Designing a nanobody against Yersinia LafD

The starting design was a 120-residue nanobody that lay against helices and an adjoining loop of LafD, a putative flagellar protein from Yersinia. All structures and binding outcomes here were computed from models of the complex, and none was measured.

Target sequence: MSGLALIEQLNSDLSDVAEQRNWDRMPMINSHIDKLVAFLRQQYSVPPAVEQAMQQLQSRYQLVYQEALLHQMQLKESIAQLRQDQPGVAAYAAMAISAYQDMAQEEGRR

Starting nanobody: EVQLVESGGGLVQPGGSLRLSCAASGFTLSRYSMAWFRQAPGKEREFVAESISVDTTTYGASVVGRFTMSRDDSKNTVYLQMNSLRAEDTAVYYCAAVPASNIFTRMRYWGQGTLVTVSS

Structure prediction before any mutation:
Amino acid sequence: MSGLALIEQLNSDLSDVAEQRNWDRMPMINSHIDKLVAFLRQQYSVPPAVEQAMQQLQSRYQLVYQEALLHQMQLKESIAQLRQDQPGVAAYAAMAISAYQDMAQEEGRR
Amino acid sequence: EVQLVESGGGLVQPGGSLRLSCAASGFTLSRYSMAWFRQAPGKEREFVAESISVDTTTYGASVVGRFTMSRDDSKNTVYLQMNSLRAEDTAVYYCAAVPASNIFTRMRYWGQGTLVTVSS
Repeated sequence: MSGLALIEQLNSDLSDVAEQRNWDRMPMINSHIDKLVAFLRQQYSVPPAVEQAMQQLQSRYQLVYQEALLHQMQLKESIAQLRQDQPGVAAYAAMAISAYQDMAQEEGRR
Repeated sequence: EVQLVESGGGLVQPGGSLRLSCAASGFTLSRYSMAWFRQAPGKEREFVAESISVDTTTYGASVVGRFTMSRDDSKNTVYLQMNSLRAEDTAVYYCAAVPASNIFTRMRYWGQGTLVTVSS
């Protein structure tokens, strides 16, 4: 599969999550983006079109991340209930929030 | 201005070990993803290792299990410990960096390299 095709698929996936508000899909999308970024960073040289497409993916990711943050603020009491019932889930959620906050603070981290 | 200076290269016999250093200036190590690449004669530059964050380090398939990358924030320096060296590890080794805010892009800063020769 070409690098551009994969990037286009991830952009489509991000748009779908934002439109359908299926925020529970974000961990899988993050995992795919992590693998793509790792692969491209291991290449000494990539086509300029791929590099530009990755910058566009970064911008779209940041927008979707901001929407996820707003949604999460509305659900913080539900998250507190999950902590009580499933401590592992709360630990996972805290880790994901930290990764997204690092992304927002450092302009391009997810 | 960002500068990366590699050191520690030299001659070593097969099976030996070396530790490379990359001293960084012009930025704080914690704000950058740091990497090692290498270039053997007549070949393109090849990925060796990358420290994306304190907890995340990745390795090229040809060096995994033999090379270990680490960092020392107090000295603003990253290291590459190379064990069980082989003739095919002979190359110029380059330190590279990219700001953590640009993790979606390739390495932007490069050192001048340090030569490692593995020969009997």

Numbering runs sequentially along each chain and follows no antibody scheme. Residues belong to the binder unless marked as the target's.

In CDR3, F104 rested on target I33, V37, M54, L57 and Q58, a largely hydrophobic patch, while R106 formed a salt bridge with target E51. Target R41 was held by a salt bridge with E50 in CDR2 and by hydrogen bonds with S33 in CDR1 and the backbones of I103 and T105. The framework covered the neighboring stretch, with F37 and F47 on target Q42, and R45 and W110 on target Y44. This design was the first lead, and each candidate was made from the current lead.

Against the current lead, the S101I candidate roughly tied on predicted affinity. The backbone hydrogen bond from position 101 to target Q58 disappeared as the binder shifted, suggesting that it was dispensable. The mutation was not kept.

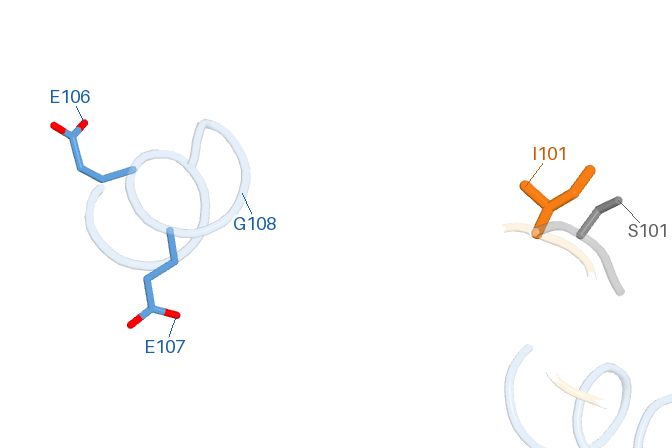
S101I near target E106, E107 and G108, with the old side chain gray, the new one orange and target residues blue. Here and below, any dashes link polar atoms that lie close in one sampled model; the text counts only contacts that most of the models share.

With A100R, the binder likely ranked alongside the current lead, which stayed in place. Alanine had only grazed target R109, and the much longer arginine found no lasting partner.

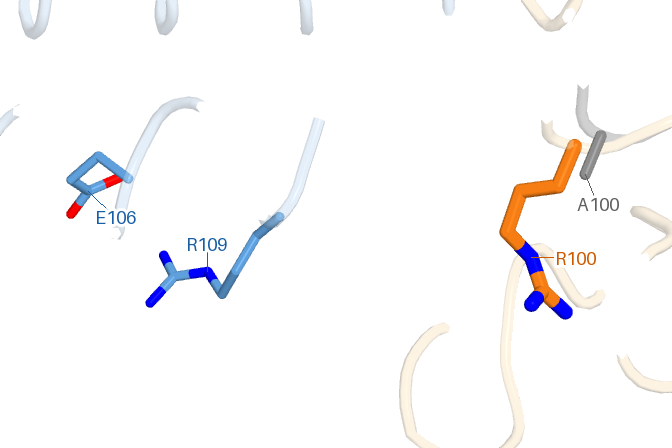
A100R with target E106 and R109.

Next S33K was examined, and predicted binding was diminished by it. Serine had hydrogen-bonded to target R41, whereas the lysine candidate could not be placed reliably. A long, positive side chain may have crowded and repelled that arginine.

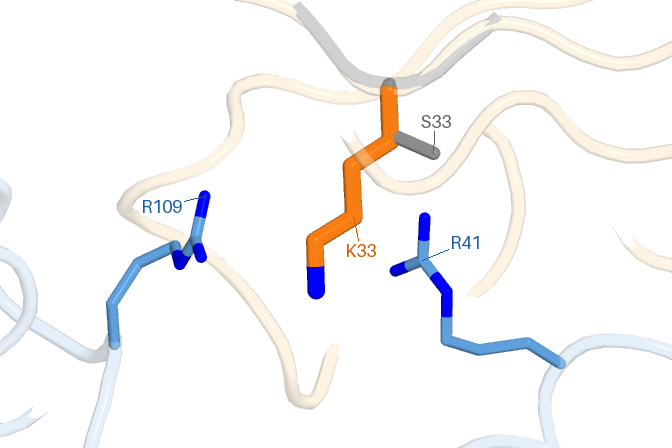
S33K laid onto the earlier pose, with target R41 and R109.

The candidate carrying S33Q and R106L about matched the current lead on predicted affinity and was set aside. Glutamine kept the hydrogen bond to target R41. Leucine gave up the salt bridge to target E51 and lay against target L40 and V46. The shifted binder gained other contacts with target R41 but lost its E50 salt bridge, so gains and losses may have cancelled.

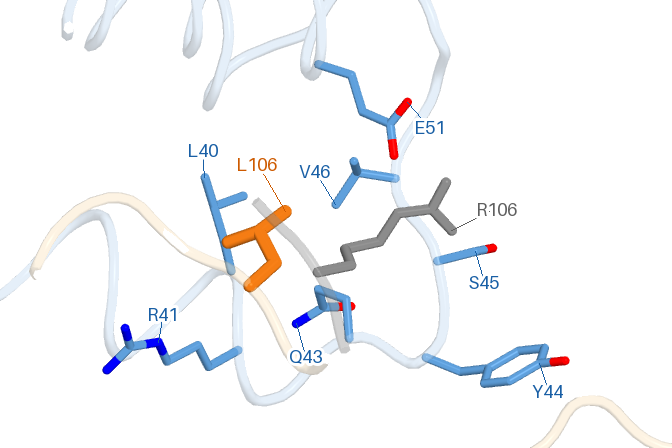
R106L with target L40, R41, Q43, Y44, S45, V46 and E51.

With S53Q and R106S, the binder was expected to rank level with the current lead, and neither mutation was kept. Q53 gave CDR2 a new contact with target R109, and S106 replaced the salt bridge to target E51 with a hydrogen bond. Again, a positive charge at 106 seemed unnecessary.

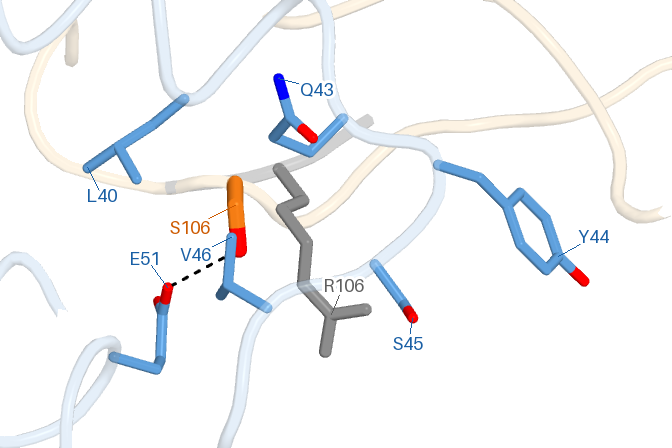
R106S with target L40, Q43, Y44, S45, V46 and E51.

F104L and R106H were examined together, and modelled binding was essentially unaffected. Histidine touched and hydrogen-bonded to target E51, while leucine left the hydrophobic patch and only brushed target R41 and Q55. The contacts did not explain why that loss cost so little. The lead was unchanged.

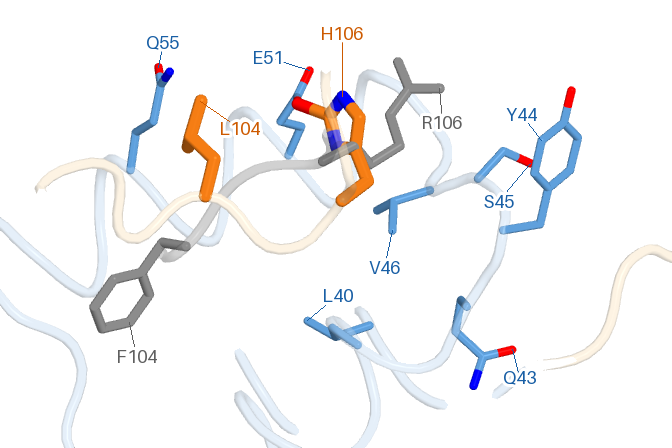
F104L and R106H with target L40, Q43, Y44, S45, V46, E51 and Q55.

Against the current lead, the E50W candidate lost on predicted affinity. It removed the acid paired with target R41, and no dependable pose emerged. The missing charge, the bulk of tryptophan or both could have been responsible.

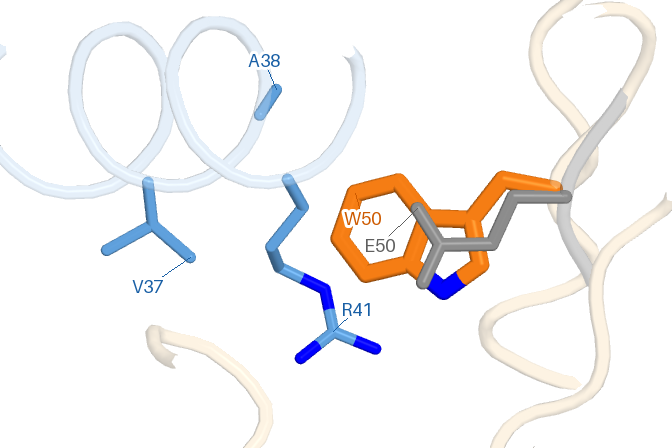
E50W laid onto the earlier pose, with target V37, A38 and R41.

With E50W and A100Y, the binder likely ranked below the current lead. Its placement was again uncertain. Tyrosine at 100, where alanine had scarcely reached target R109, apparently could not make up for replacing the partner of target R41.

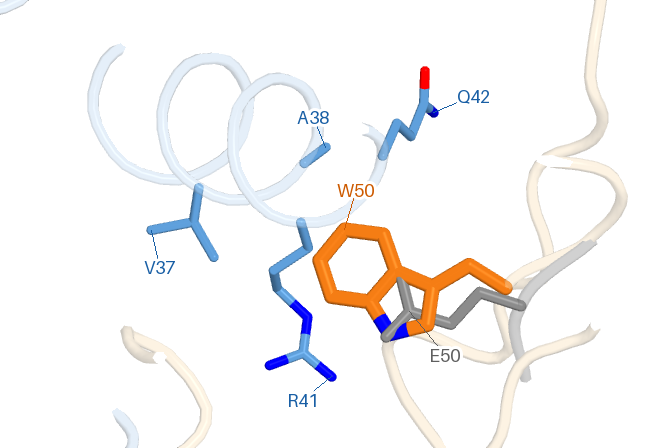
E50W from the paired mutations, laid onto the earlier pose, with target V37, A38, R41 and Q42.

When S101Y was examined, predicted binding was enhanced, and this candidate became the current lead. Tyrosine made the same backbone hydrogen bond to target Q58 as serine, so the benefit may have come from the accompanying shift in pose. F37 now met target Q43, E50 pressed against target R41 and I103 reached target V37, although S33 and T105 lost their hydrogen bonds to target R41.

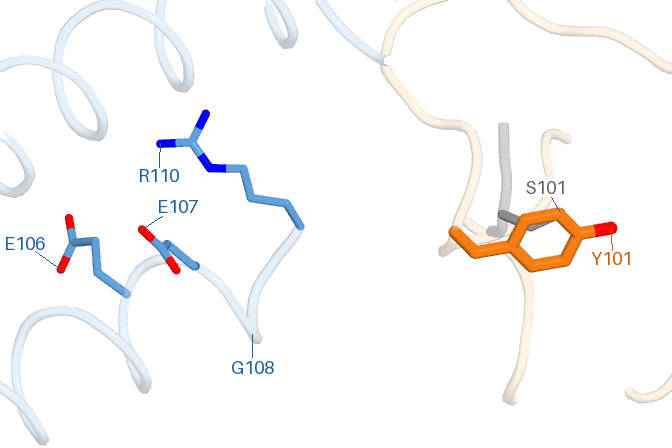
S101Y with target E106, E107, G108 and R110.

Against this new lead, the candidate with E50I and T105D lost on computed affinity. Isoleucine still touched target R41 but could not pair with its charge. D105 gained a backbone hydrogen bond to that arginine, while F37, Y101 and I103 lost contacts with target Q43, Q58 and V37, respectively. The missing salt bridge was a plausible cause, though neither mutation was tried alone.

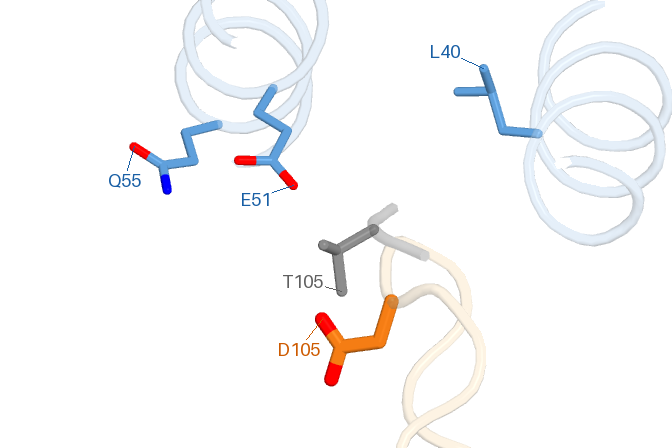
T105D with target L40, E51 and Q55.

With Y101R and F104V, the binder was predicted to fall below the current lead. Arginine kept only a faint contact with target Q58, and valine left the hydrophobic patch, just skimming target E51. Since leucine had been tolerated at 104, lost packing alone was an incomplete explanation. Valine's shape or the removal of Y101 may also have mattered.

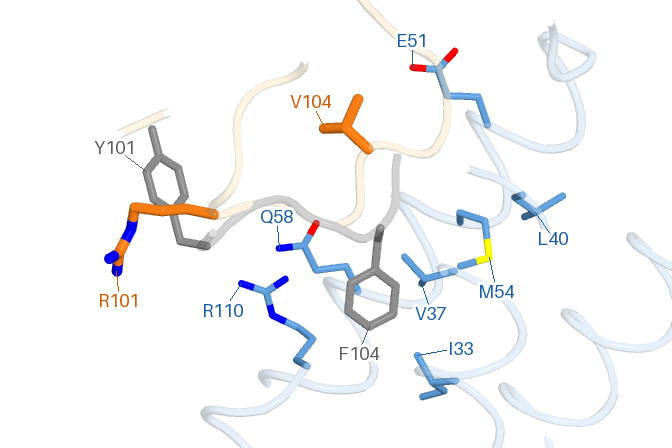
F104V and Y101R with target I33, V37, L40, E51, M54, Q58 and R110.

I103Y and F104I were then examined, and predicted binding was greatly diminished. I103 had lain against target V37 and R41, and F104 on the hydrophobic patch, but their replacements gave no trustworthy complex. Reshaping both neighbors at once may have spoiled the fit of CDR3.

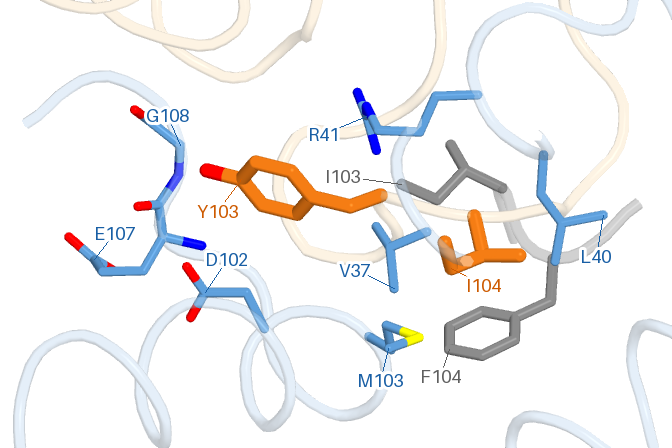
F104I and I103Y with target V37, L40, R41, D102, M103, E107 and G108.

Against the current lead, the candidate with A100L and R106Y won on predicted affinity, and both mutations were carried forward. Tyrosine traded the salt bridge to target E51 for packing against target L40, R41, V46 and M54, where its ring could cover nonpolar side chains and the stem of an arginine. L100 made only light contacts where alanine had made no steady ones. As the pose shifted, E50 gained a hydrogen bond to target Q42, and I103 moved from target V37 to target Y61. The contacts pointed toward Y106, but its contribution was not isolated.

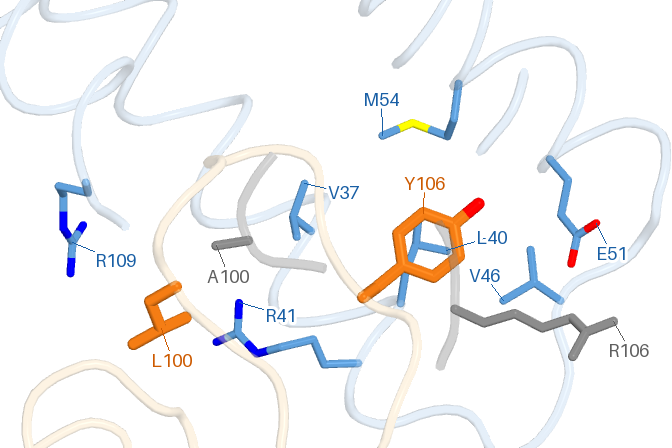
R106Y and A100L with target V37, L40, R41, V46, E51, M54 and R109.

With Y101F and Y106W, the binder likely ranked below the current lead. F101 kept a backbone hydrogen bond to target R110 but lacked the packing that tyrosine had made there. W106 still met target L40, R41 and M54 but exchanged target V46 for the charged E51, perhaps a poorer neighbor for a large ring. Either mutation could have caused the decline.

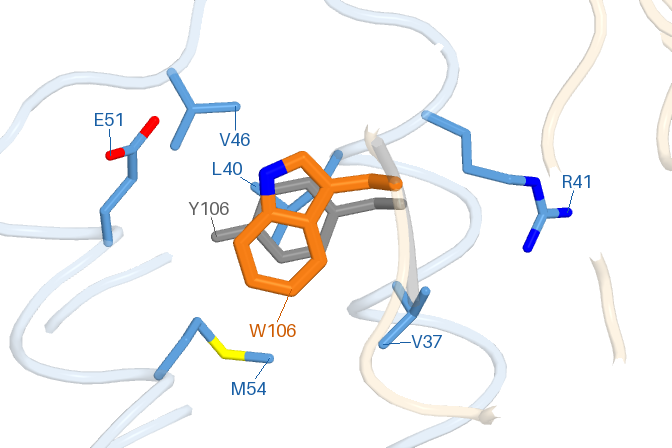
Y106W with target V37, L40, R41, V46, E51 and M54.

When E50D and F104I were examined, modelled binding was sharply diminished, and the candidate had no convincing pose. Aspartate kept the charge but may have been too short to reach target R41 and Q42 as glutamate had. Isoleucine, branched close to the backbone, may have fitted poorly where phenylalanine had spanned target I33, M54, L57, Q58 and Y61.

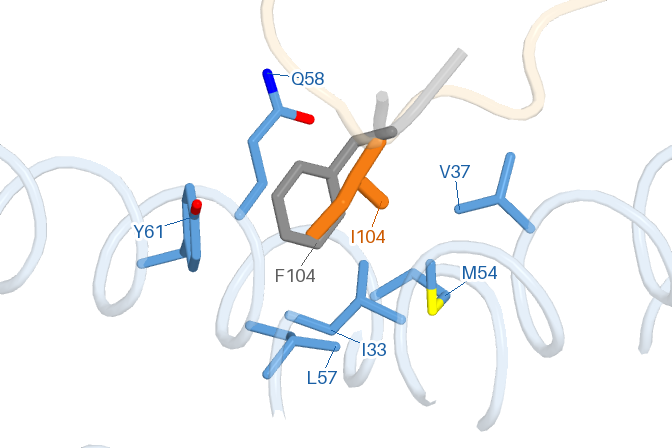
F104I with target I33, V37, M54, L57, Q58 and Y61.

The candidate with I103L and M107T beat the current lead on predicted affinity and replaced it. Leucine kept isoleucine's contacts with target I33 and Y61 and touched target D34 in place of target E106. Neither methionine nor threonine at 107 engaged the target steadily. Leucine may have fitted the helical surface better, though an indirect effect of T107 on the loop was also possible.

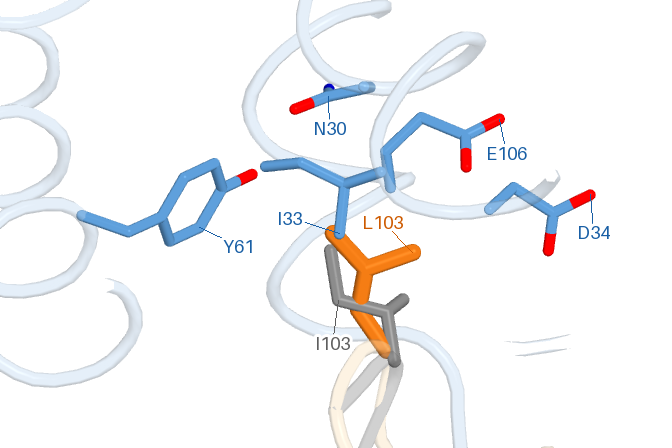
I103L with target N30, I33, D34, Y61 and E106.

With R31F and R108S, the binder was expected to rank far below the current lead, and it could not be positioned with confidence. R31 in CDR1 had only grazed target R109 and R110. R108, however, had hydrogen-bonded to the backbone of target R41, Q43 and Y44 and rested against that tyrosine. Serine was too short to span such a network, making its loss the likelier, though unproven, cause.

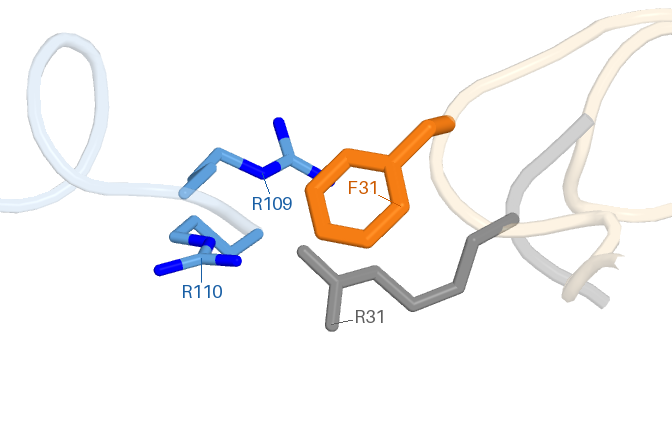
R31F laid onto the earlier pose, with target R109 and R110.

The best design overall carried A100L, S101Y, I103L, R106Y and M107T, all in CDR3. It was predicted to bind far better than the start, and its interface was modelled with confidence.

Final nanobody: EVQLVESGGGLVQPGGSLRLSCAASGFTLSRYSMAWFRQAPGKEREFVAESISVDTTTYGASVVGRFTMSRDDSKNTVYLQMNSLRAEDTAVYYCAAVPLYNLFTYTRYWGQGTLVTVSS

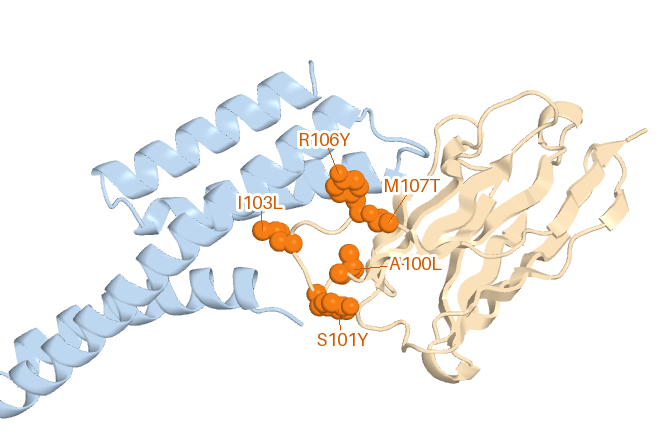
The whole final complex, with the target pale blue, the binder pale orange and side chains that differ from the start as orange spheres.

The predictions favored a binder that surrounded target R41 and covered the hydrophobic surface beside it. On the polar side, that meant glutamate at 50 to pair with target R41, a neutral polar residue at 33, and probably arginine at 108 to hold the target backbone. On the nonpolar side, it meant leucine at 103 and phenylalanine at 104 around target I33 and Y61, with tyrosine at 106 over target L40, V46 and M54. Framework F37, R45, F47 and W110 covered target Q42 to Y44 and were never varied. Tyrosine at 101 was the only gain shown by a single mutation, while L100 and T107 came as members of improving pairs.

The predictions disfavored lysine at 33 and every candidate that replaced E50, even with aspartate. They also went against candidates with valine or isoleucine at 104, tryptophan at 106 or serine at 108, although each of those was tested only alongside a second mutation.